# Substitutions in a minibinder against Penaeus thioredoxin domain-containing protein 17

The target was thioredoxin domain-containing protein 17 from Penaeus: MVQKIAVEGFDAFVEAVEPFKASGKPVFVLFSGSKTSGGVSWCPDCVTAEPVVKGAVDKAAPEDAVFIYVGVGGRDFWKDPNCVFRTDARTKLKSVPTLMKYGTAQRLEEEQCAKADMVEMLFEDA

The starting minibinder was: MKFEDIVEKVKELAEQRFNLWEIMLMMWNELKRDVDDEEAEKFMKIIIKILKEIIRKRKKKKA

Computed backbone of the complex, before any changes:
Amino acid sequence: MVQKIAVEGFDAFVEAVEPFKASGKPVFVLFSGSKTSGGVSWCPDCVTAEPVVKGAVDKAAPEDAVFIYVGVGGRDFWKDPNCVFRTDARTKLKSVPTLMKYGTAQRLEEEQCAKADMVEMLFEDA
Amino acid sequence: MKFEDIVEKVKELAEQRFNLWEIMLMMWNELKRDVDDEEAEKFMKIIIKILKEIIRKRKKKKA
């Protein structure tokens, strides 16, 4: 069963991936707009993608994989061009949602993250 | 755009040593430009099925 972790913010993301850097396990990260007071992400594409990605994890990801959900912060924080998720070399995000194989160039962005077969392709080519 | 042309293009790109993930995204971007979302999704299902088969064959070669 794939290990699943959910964190909020960049520092928590860094701490979450750190134990797995030397493990040889494939690490997949979904970056999503953080949930508002209503319990739903401010990002409509993220709301659509989240169930698709989470379902595909159980179906297609290697059993030794780690799946990490990361809330990137509120909409205003994300829209800042100096947002750390956009600038840090480990992430360099252009959009949310982004699903990446951490440590590689392999990622899906925006509406691609809601296409179950594309998401499964990312997990299976791990 | 014809189904046969898409299949042939995917196979040709795989022979040219493009990463299969790259082929998937190249075809997605091309289809999004040329056809509507419904048609793009139909063609992408076929393309991904072909790519998954290529992945399986490549894993057998490495074993």
């Amino acid at each position: 069963m794939v290990q699943k972790i959910a964190v909020e913010g960049f520092d928590a993301f860094v701490e979450a991936v750190e134990p797995f850097k030397a493990s040889g396990k494939p690490v997949f990260v979904l970056f999503s707009g953080s949930k508002t007071s209503g319990g739903v992400s401010w990002c409509p594409d993220c709301v659509t993608a989240e169930p698709v990605v989470k379902g595909a994890v159980d179906k297609a990801a290697p059993e030794d994989a780690v799946f990490i959900y990361v809330g990137v912060g509120g909409r205003d924080f994300w829209k800042d061009p100096n947002c750390v998720f956009r600038t840090d070399a480990r992430t360099k995000l252009k959009s949310v949602p982004t699903l990446m194989k951490y440590g590689t160039a392999q990622r899906l962005e925006e509406e691609q993250c809601a296409k179950a077969d594309m998401v499964e392709m990312l997990f299976e080519d791990a | 755009m014809k189904f046969e042309d898409i299949v042939e293009k995917v196979k040709e790109l795989a022979e040219q040593r493009f990463n299969l993930w790259e082929i998937m995204l190249m075809m997605w971007n091309e289809l999004k430009r040329d056809v509507d979302d419904e048609e793009a999704e139909k063609f992408m299902k076929i393309i991904i099925k072909i790519l998954k088969e290529i992945i399986r064959k490549r894993k057998k070669k490495k074993a």

All structures were computed, and every effect on binding is a prediction rather than a measurement.

## Step 1: Leu25→Val + Ile55→Thr

Leu25→Val + Ile55→Thr scored level with the starting design, which remained the running best. On binder helix 2, valine only grazed the target, as leucine had. On helix 3, threonine gave up isoleucine's packing against target Met121 and Asp125. Binder Lys52 also lost contacts, perhaps offset by a new hydrogen bond from binder Trp28 to target Glu111.

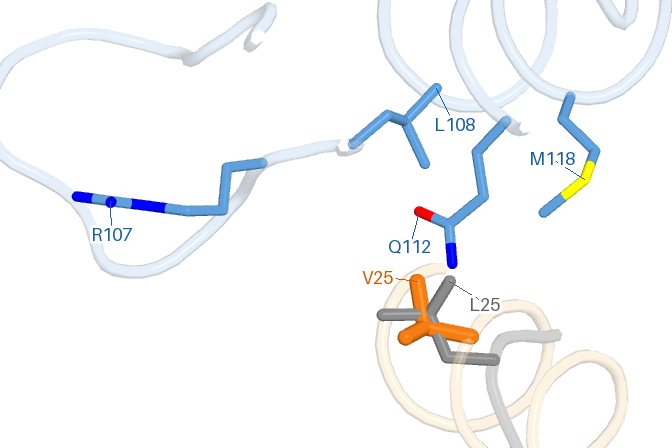
Leu25→Val, with the old side chain gray, the new one orange, and target Arg107, Leu108, Gln112 and Met118 blue. Only one of the repeated predictions is pictured each time, with dashes for its possible hydrogen bonds; only those that persist from model to model count as bonds in the text.

## Step 2: Asn19→Ser + Ile55→Arg

Asn19→Ser + Ile55→Arg was predicted to improve binding and became the running best. Arg55 traded packing on target Met121 and Asp125 for a salt bridge to Glu124 and contact with Ala126, while binder Lys45 gained a bridge to target Asp117. A positive charge plausibly suited this acidic stretch, although loop residue 19, which had no stable target contact, may also have contributed.

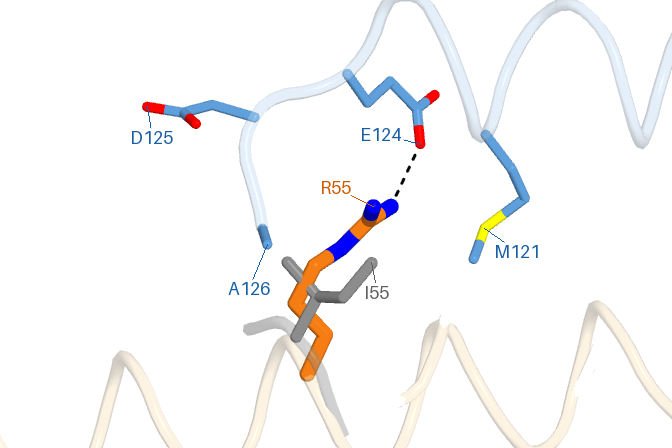
Ile55→Arg beside target Met121, Glu124, Asp125 and Ala126.

## Step 3: Glu4→Lys

Glu4→Lys left predicted binding essentially unchanged and was not kept. Neither side chain engaged the target from helix 1, which probably explained the indifference to a charge reversal.

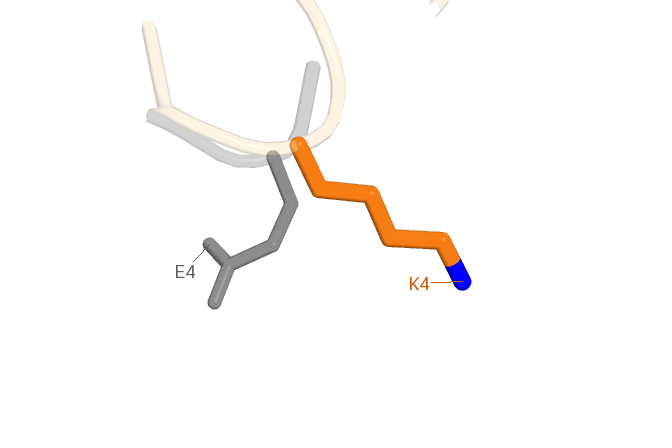
Glu4→Lys, with no target residue close enough to draw.

## Step 4: Trp28→Ser + Lys45→Gln

Trp28→Ser + Lys45→Gln was disfavored by the calculation and dropped. The broad indole on helix 2 had rested against target Glu111, Gln112, Lys115 and Met118, whereas serine scarcely reached Met118. On helix 3, neutral glutamine could not maintain the salt bridge to target Asp117. Either loss could have been responsible.

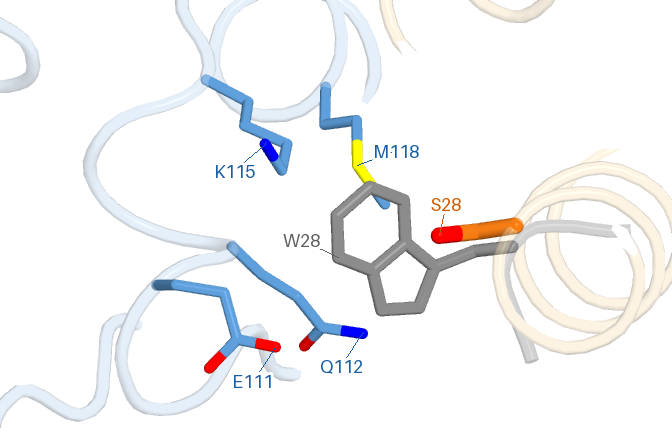
Trp28→Ser facing target Glu111, Gln112, Lys115 and Met118.

## Step 5: Phe18→Tyr + Ile54→Val

Phe18→Tyr + Ile54→Val scored below the running best and was discarded. Neither loop position 18 nor helix 3 position 54 contacted the target consistently, before or after. The effect may have been indirect, since binder Trp21 lost its packing on target Met121, as did binder Arg55 on target Ala126.

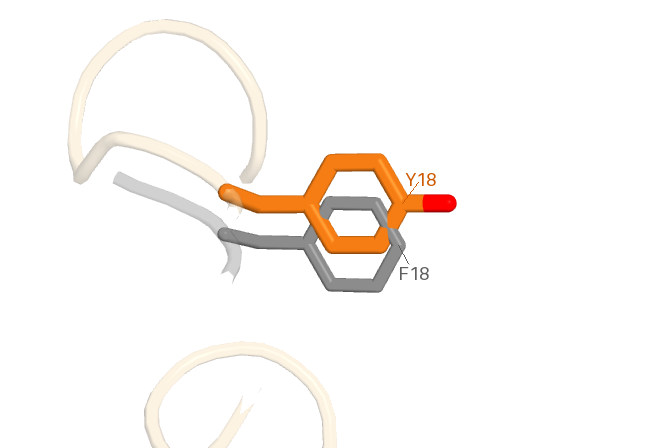
Phe18→Tyr, with no target residue within drawing range.

## Step 6: Glu41→Asp

Glu41→Asp was expected to enhance affinity and was carried forward. In the running best, this helix 3 glutamate had only brushed target Lys115. Aspartate packed against that lysine and formed a salt bridge with it, suggesting that the shorter side chain placed the same charge more effectively.

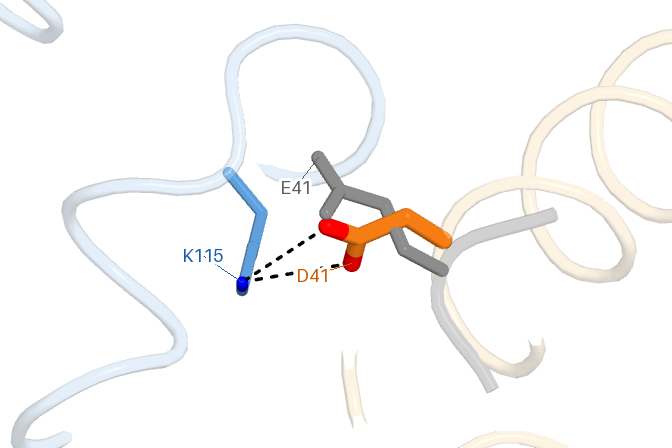
Glu41→Asp next to target Lys115.

## Step 7: Trp21→Gln + Lys45→Asp

Trp21→Gln + Lys45→Asp was predicted to impair binding severely and was rejected. From helix 2, Trp21 had covered target Gln106, Leu108, Met121 and Leu122. Glutamine retained only the Leu122 packing, though it hydrogen-bonded to the backbone of Met121 and Glu124. Asp45 turned a salt bridge with target Asp117 into a meeting of like charges. Lost hydrophobic burial and added repulsion probably both mattered.

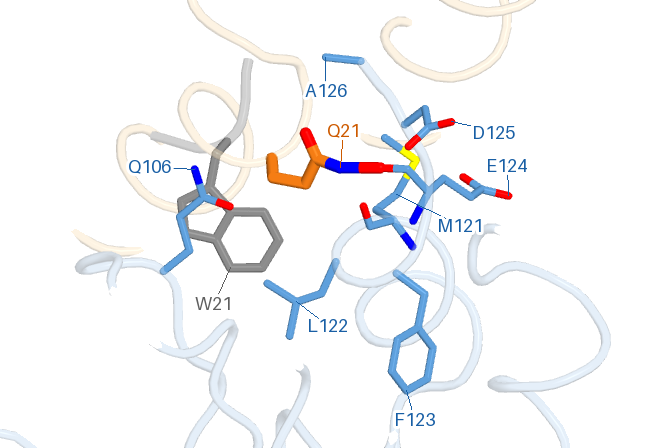
Trp21→Gln with target Gln106 and the stretch from Met121 to Ala126.

## Step 8: Leu25→Met + Asn29→Asp

The calculation favored Leu25→Met + Asn29→Asp, and both helix 2 substitutions entered the running best. Where leucine had skimmed the surface, the longer, flexible methionine settled against target Leu108. Binder Lys52 also gained a salt bridge to target Glu120. Position 29 made no lasting contact, so methionine seemed the likelier contributor, but it was not tested alone.

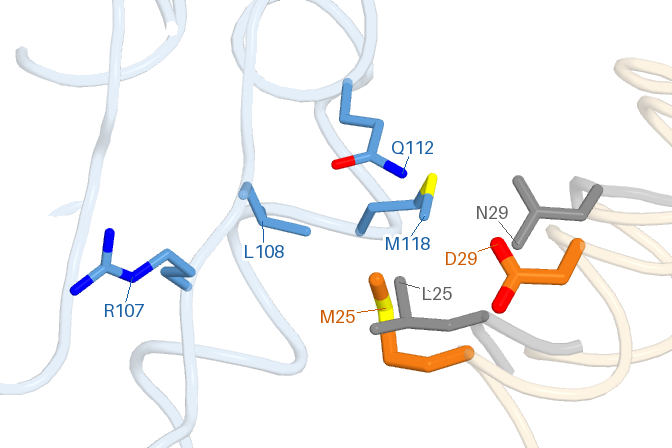
Leu25→Met + Asn29→Asp with target Arg107, Leu108, Gln112 and Met118.

## Step 9: Trp28→Tyr + Met44→Ile

Trp28→Tyr + Met44→Ile scored about even with the running best and was not adopted. Tyrosine preserved the packing on target Gln112, Lys115 and Met118 and hydrogen-bonded to Glu111, so another aromatic ring apparently sufficed. On helix 3, isoleucine lay against target Met118 as methionine had.

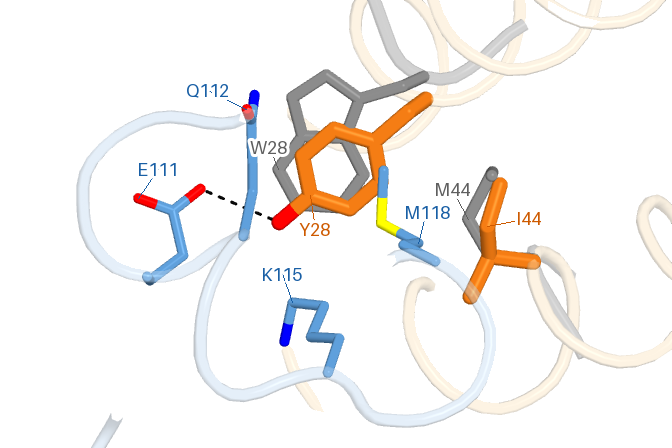
Trp28→Tyr + Met44→Ile with target Glu111, Gln112, Lys115 and Met118.

## Step 10: Lys52→Gly + Arg55→Lys

Lys52→Gly + Arg55→Lys was expected to reduce affinity sharply and was dropped. Glycine removed a salt bridge to target Glu120 and packing on Met121, and may have loosened helix 3. Lys55 remained positive but failed to hold arginine's bridge to target Glu124, hinting that reach and geometry mattered alongside charge.

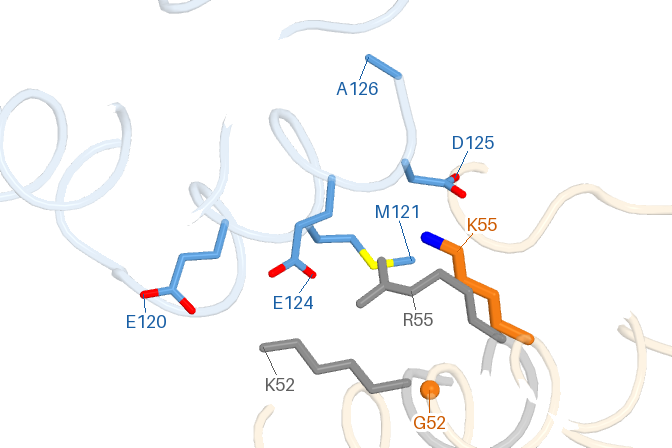
Lys52→Gly + Arg55→Lys opposite target Glu120, Met121, Glu124, Asp125 and Ala126.

## Step 11: Leu20→Trp

Leu20→Trp scored below the running best and was set aside. Leucine on helix 2 had hardly met the target, while tryptophan packed on target Met121 and Asp125 and hydrogen-bonded to the latter. However, binder Trp21 lost its packing on target Met121 and Leu122, and binder Lys52 its bridge to target Glu120. The new ring seemed to displace more valuable contacts than it supplied.

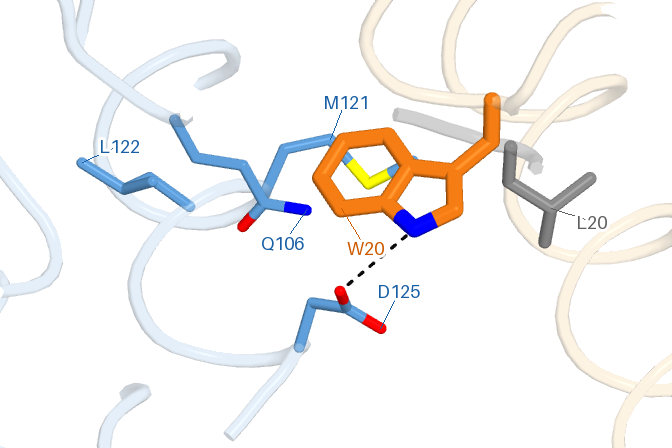
Leu20→Trp near target Gln106, Met121, Leu122 and Asp125.

## Step 12: Leu20→Val + Glu22→Asn

Leu20→Val + Glu22→Asn scored above the running best and replaced it. The contacts did not explain why. Valine, like leucine, only grazed target Met121, position 22 on helix 2 had no regular target partner, and binder Leu51 lost its packing on that same methionine.

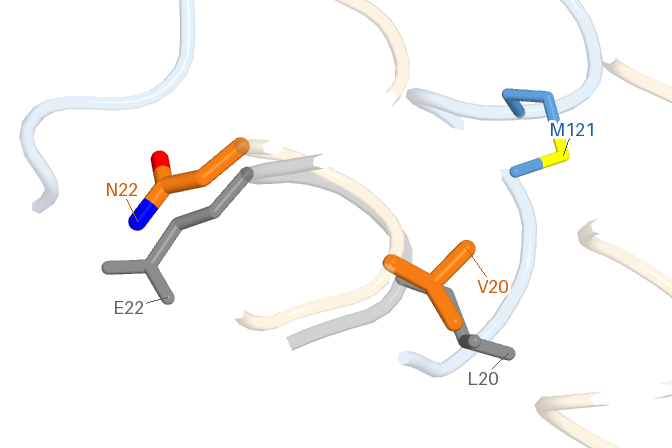
Leu20→Val + Glu22→Asn with target Met121.

## Step 13: Lys52→Arg + Arg56→Glu

Lys52→Arg + Arg56→Glu was neutral in the calculation, so the running best stood. Arg52 reproduced lysine's salt bridges to target Glu120 and Glu124, without the packing on Met121. Position 56, a turn along helix 3, formed no stable target contact with either charge.

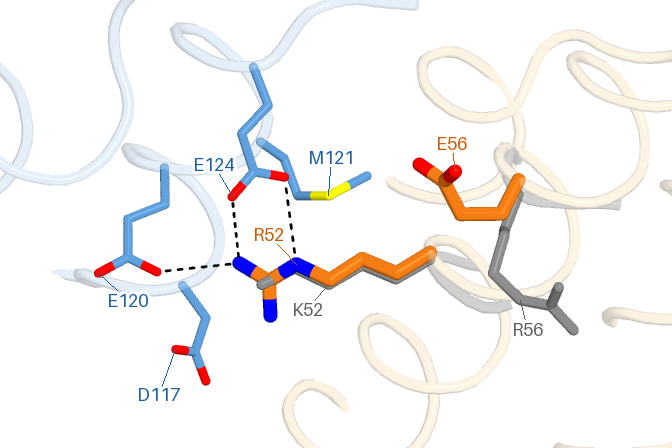
Lys52→Arg + Arg56→Glu with target Asp117, Glu120, Met121 and Glu124.

## Step 14: Lys11→Arg + Lys52→Arg

Lys11→Arg + Lys52→Arg made no clear difference to predicted affinity and was not retained. Position 11 on helix 1 stayed out of the interface, and Arg52 again paired with both target glutamates. A bridge from binder Lys32 to target Glu111 disappeared without evident cost.

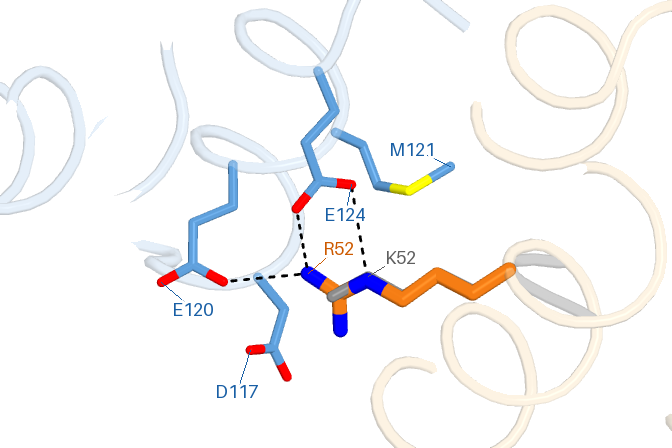
Lys52→Arg beside target Asp117, Glu120, Met121 and Glu124.

## Step 15: Trp21→Val

Trp21→Val was strongly disfavored by the calculation and rejected. Valine packed on target Gln106, Leu122 and Asp125 but no longer on Leu108 or Met121, and binder Lys52 lost its bridge to target Glu124. This single substitution isolated the importance of Trp21: a small hydrophobic group apparently could not span the patch that the indole covered.

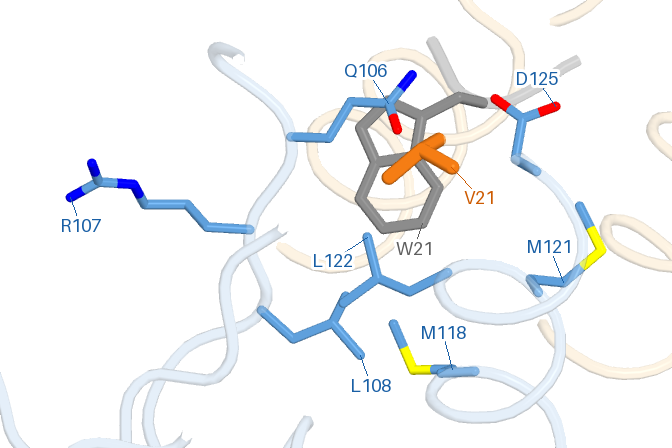
Trp21→Val among target Gln106, Leu108, Met121, Leu122 and Asp125.

## Step 16: Trp28→Leu + Ile48→Leu

Trp28→Leu + Ile48→Leu scored far below the running best and was discarded. Leu28 replaced broad aromatic packing with glancing contact at target Gln112 and Met118. On helix 3, Leu48 stayed against target Asp117 but lost Met118 and Met121. Binder Met25, Met44 and Lys45 also lost partners, suggesting that altered shape had disturbed the wider interface even though hydrophobicity was retained.

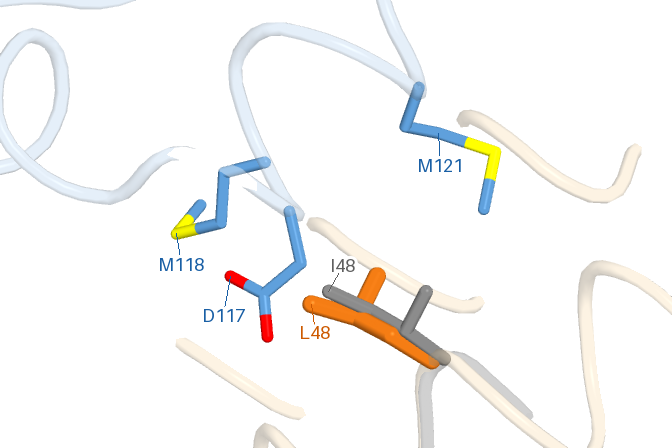
Ile48→Leu facing target Asp117, Met118 and Met121.

## Step 17: Leu51→Glu + Arg55→Asp

Leu51→Glu + Arg55→Asp was predicted to impair binding greatly and was not kept. Leu51 had lightly touched target Met121, and Arg55 had bridged to target Glu124. The variant could not be placed reliably, so its contacts were unknown, but repulsion between a more acidic helix 3 and the target's acidic end was a reasonable inference.

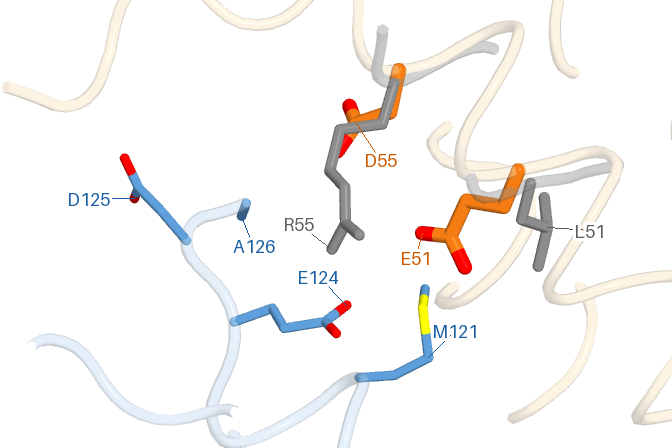
Leu51→Glu + Arg55→Asp laid onto the earlier design's pose, with target Met121, Glu124, Asp125 and Ala126.

## Step 18: Ile48→Val + Lys52→Arg

Ile48→Val + Lys52→Arg scored on a par with the running best, which stayed in place. Valine lost packing on target Met118 but held Asp117 and Met121, and Arg52 maintained both salt bridges. Valine shares isoleucine's β-branching, which may have preserved enough of the fit.

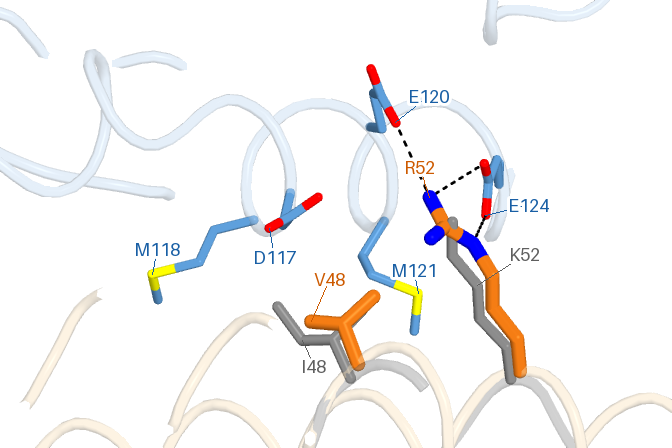
Ile48→Val + Lys52→Arg with target Asp117, Met118, Glu120, Met121 and Glu124.

## Step 19: Glu4→Lys + Lys52→Arg

With Glu4→Lys + Lys52→Arg, expected affinity was about the same, and neither substitution was carried forward. Position 4 still did not engage the target, while Arg52 kept the bridges to target Glu120 and Glu124 and gave up the Met121 packing.

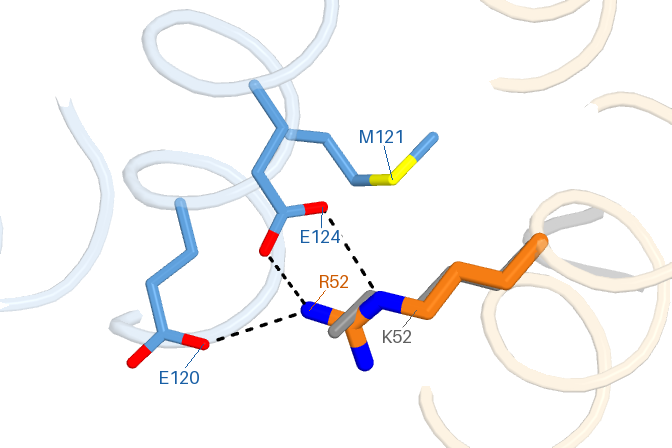
Lys52→Arg near target Glu120, Met121 and Glu124.

## The overall best and what the target wanted

The overall best came from step 12 and scored far above the start, with a confidently modeled interface. It carried Asn19→Ser + Leu20→Val + Glu22→Asn + Leu25→Met + Asn29→Asp + Glu41→Asp + Ile55→Arg.

Its sequence was: MKFEDIVEKVKELAEQRFSVWNIMMMMWDELKRDVDDEEADKFMKIIIKILKEIRRKRKKKKA

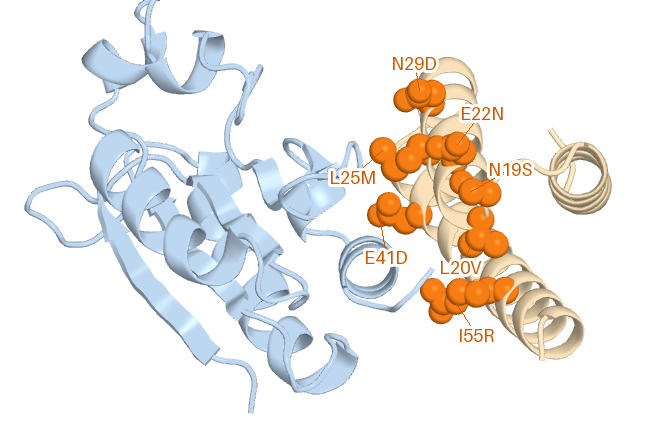
The final complex, with the target pale blue, the binder pale orange, and side chains that differ from the start as orange spheres.

The predictions favored a hydrophobic face on binder helices 2 and 3, laid over target Leu108, Met118, Met121 and Leu122. On the binder, this called for tryptophan at 21 and an aromatic ring at 28, supported by Met24, Met25, methionine or isoleucine at 44, and isoleucine or valine at 48.

Around that face, they favored complementary charges. Binder Asp41 paired with target Lys115, while binder Lys45, lysine or arginine at 52, and Arg55 followed the target's acidic row of Asp117, Glu120 and Glu124. The bridge from binder Lys32 to target Glu111 appeared dispensable.

The calculations argued against shrinking binder Trp21 or crowding it with a large ring at 20. On the less direct evidence of paired substitutions, they also disfavored serine or leucine at 28, leucine at 48, glycine at 52, and acidic side chains at 45, 51 or 55.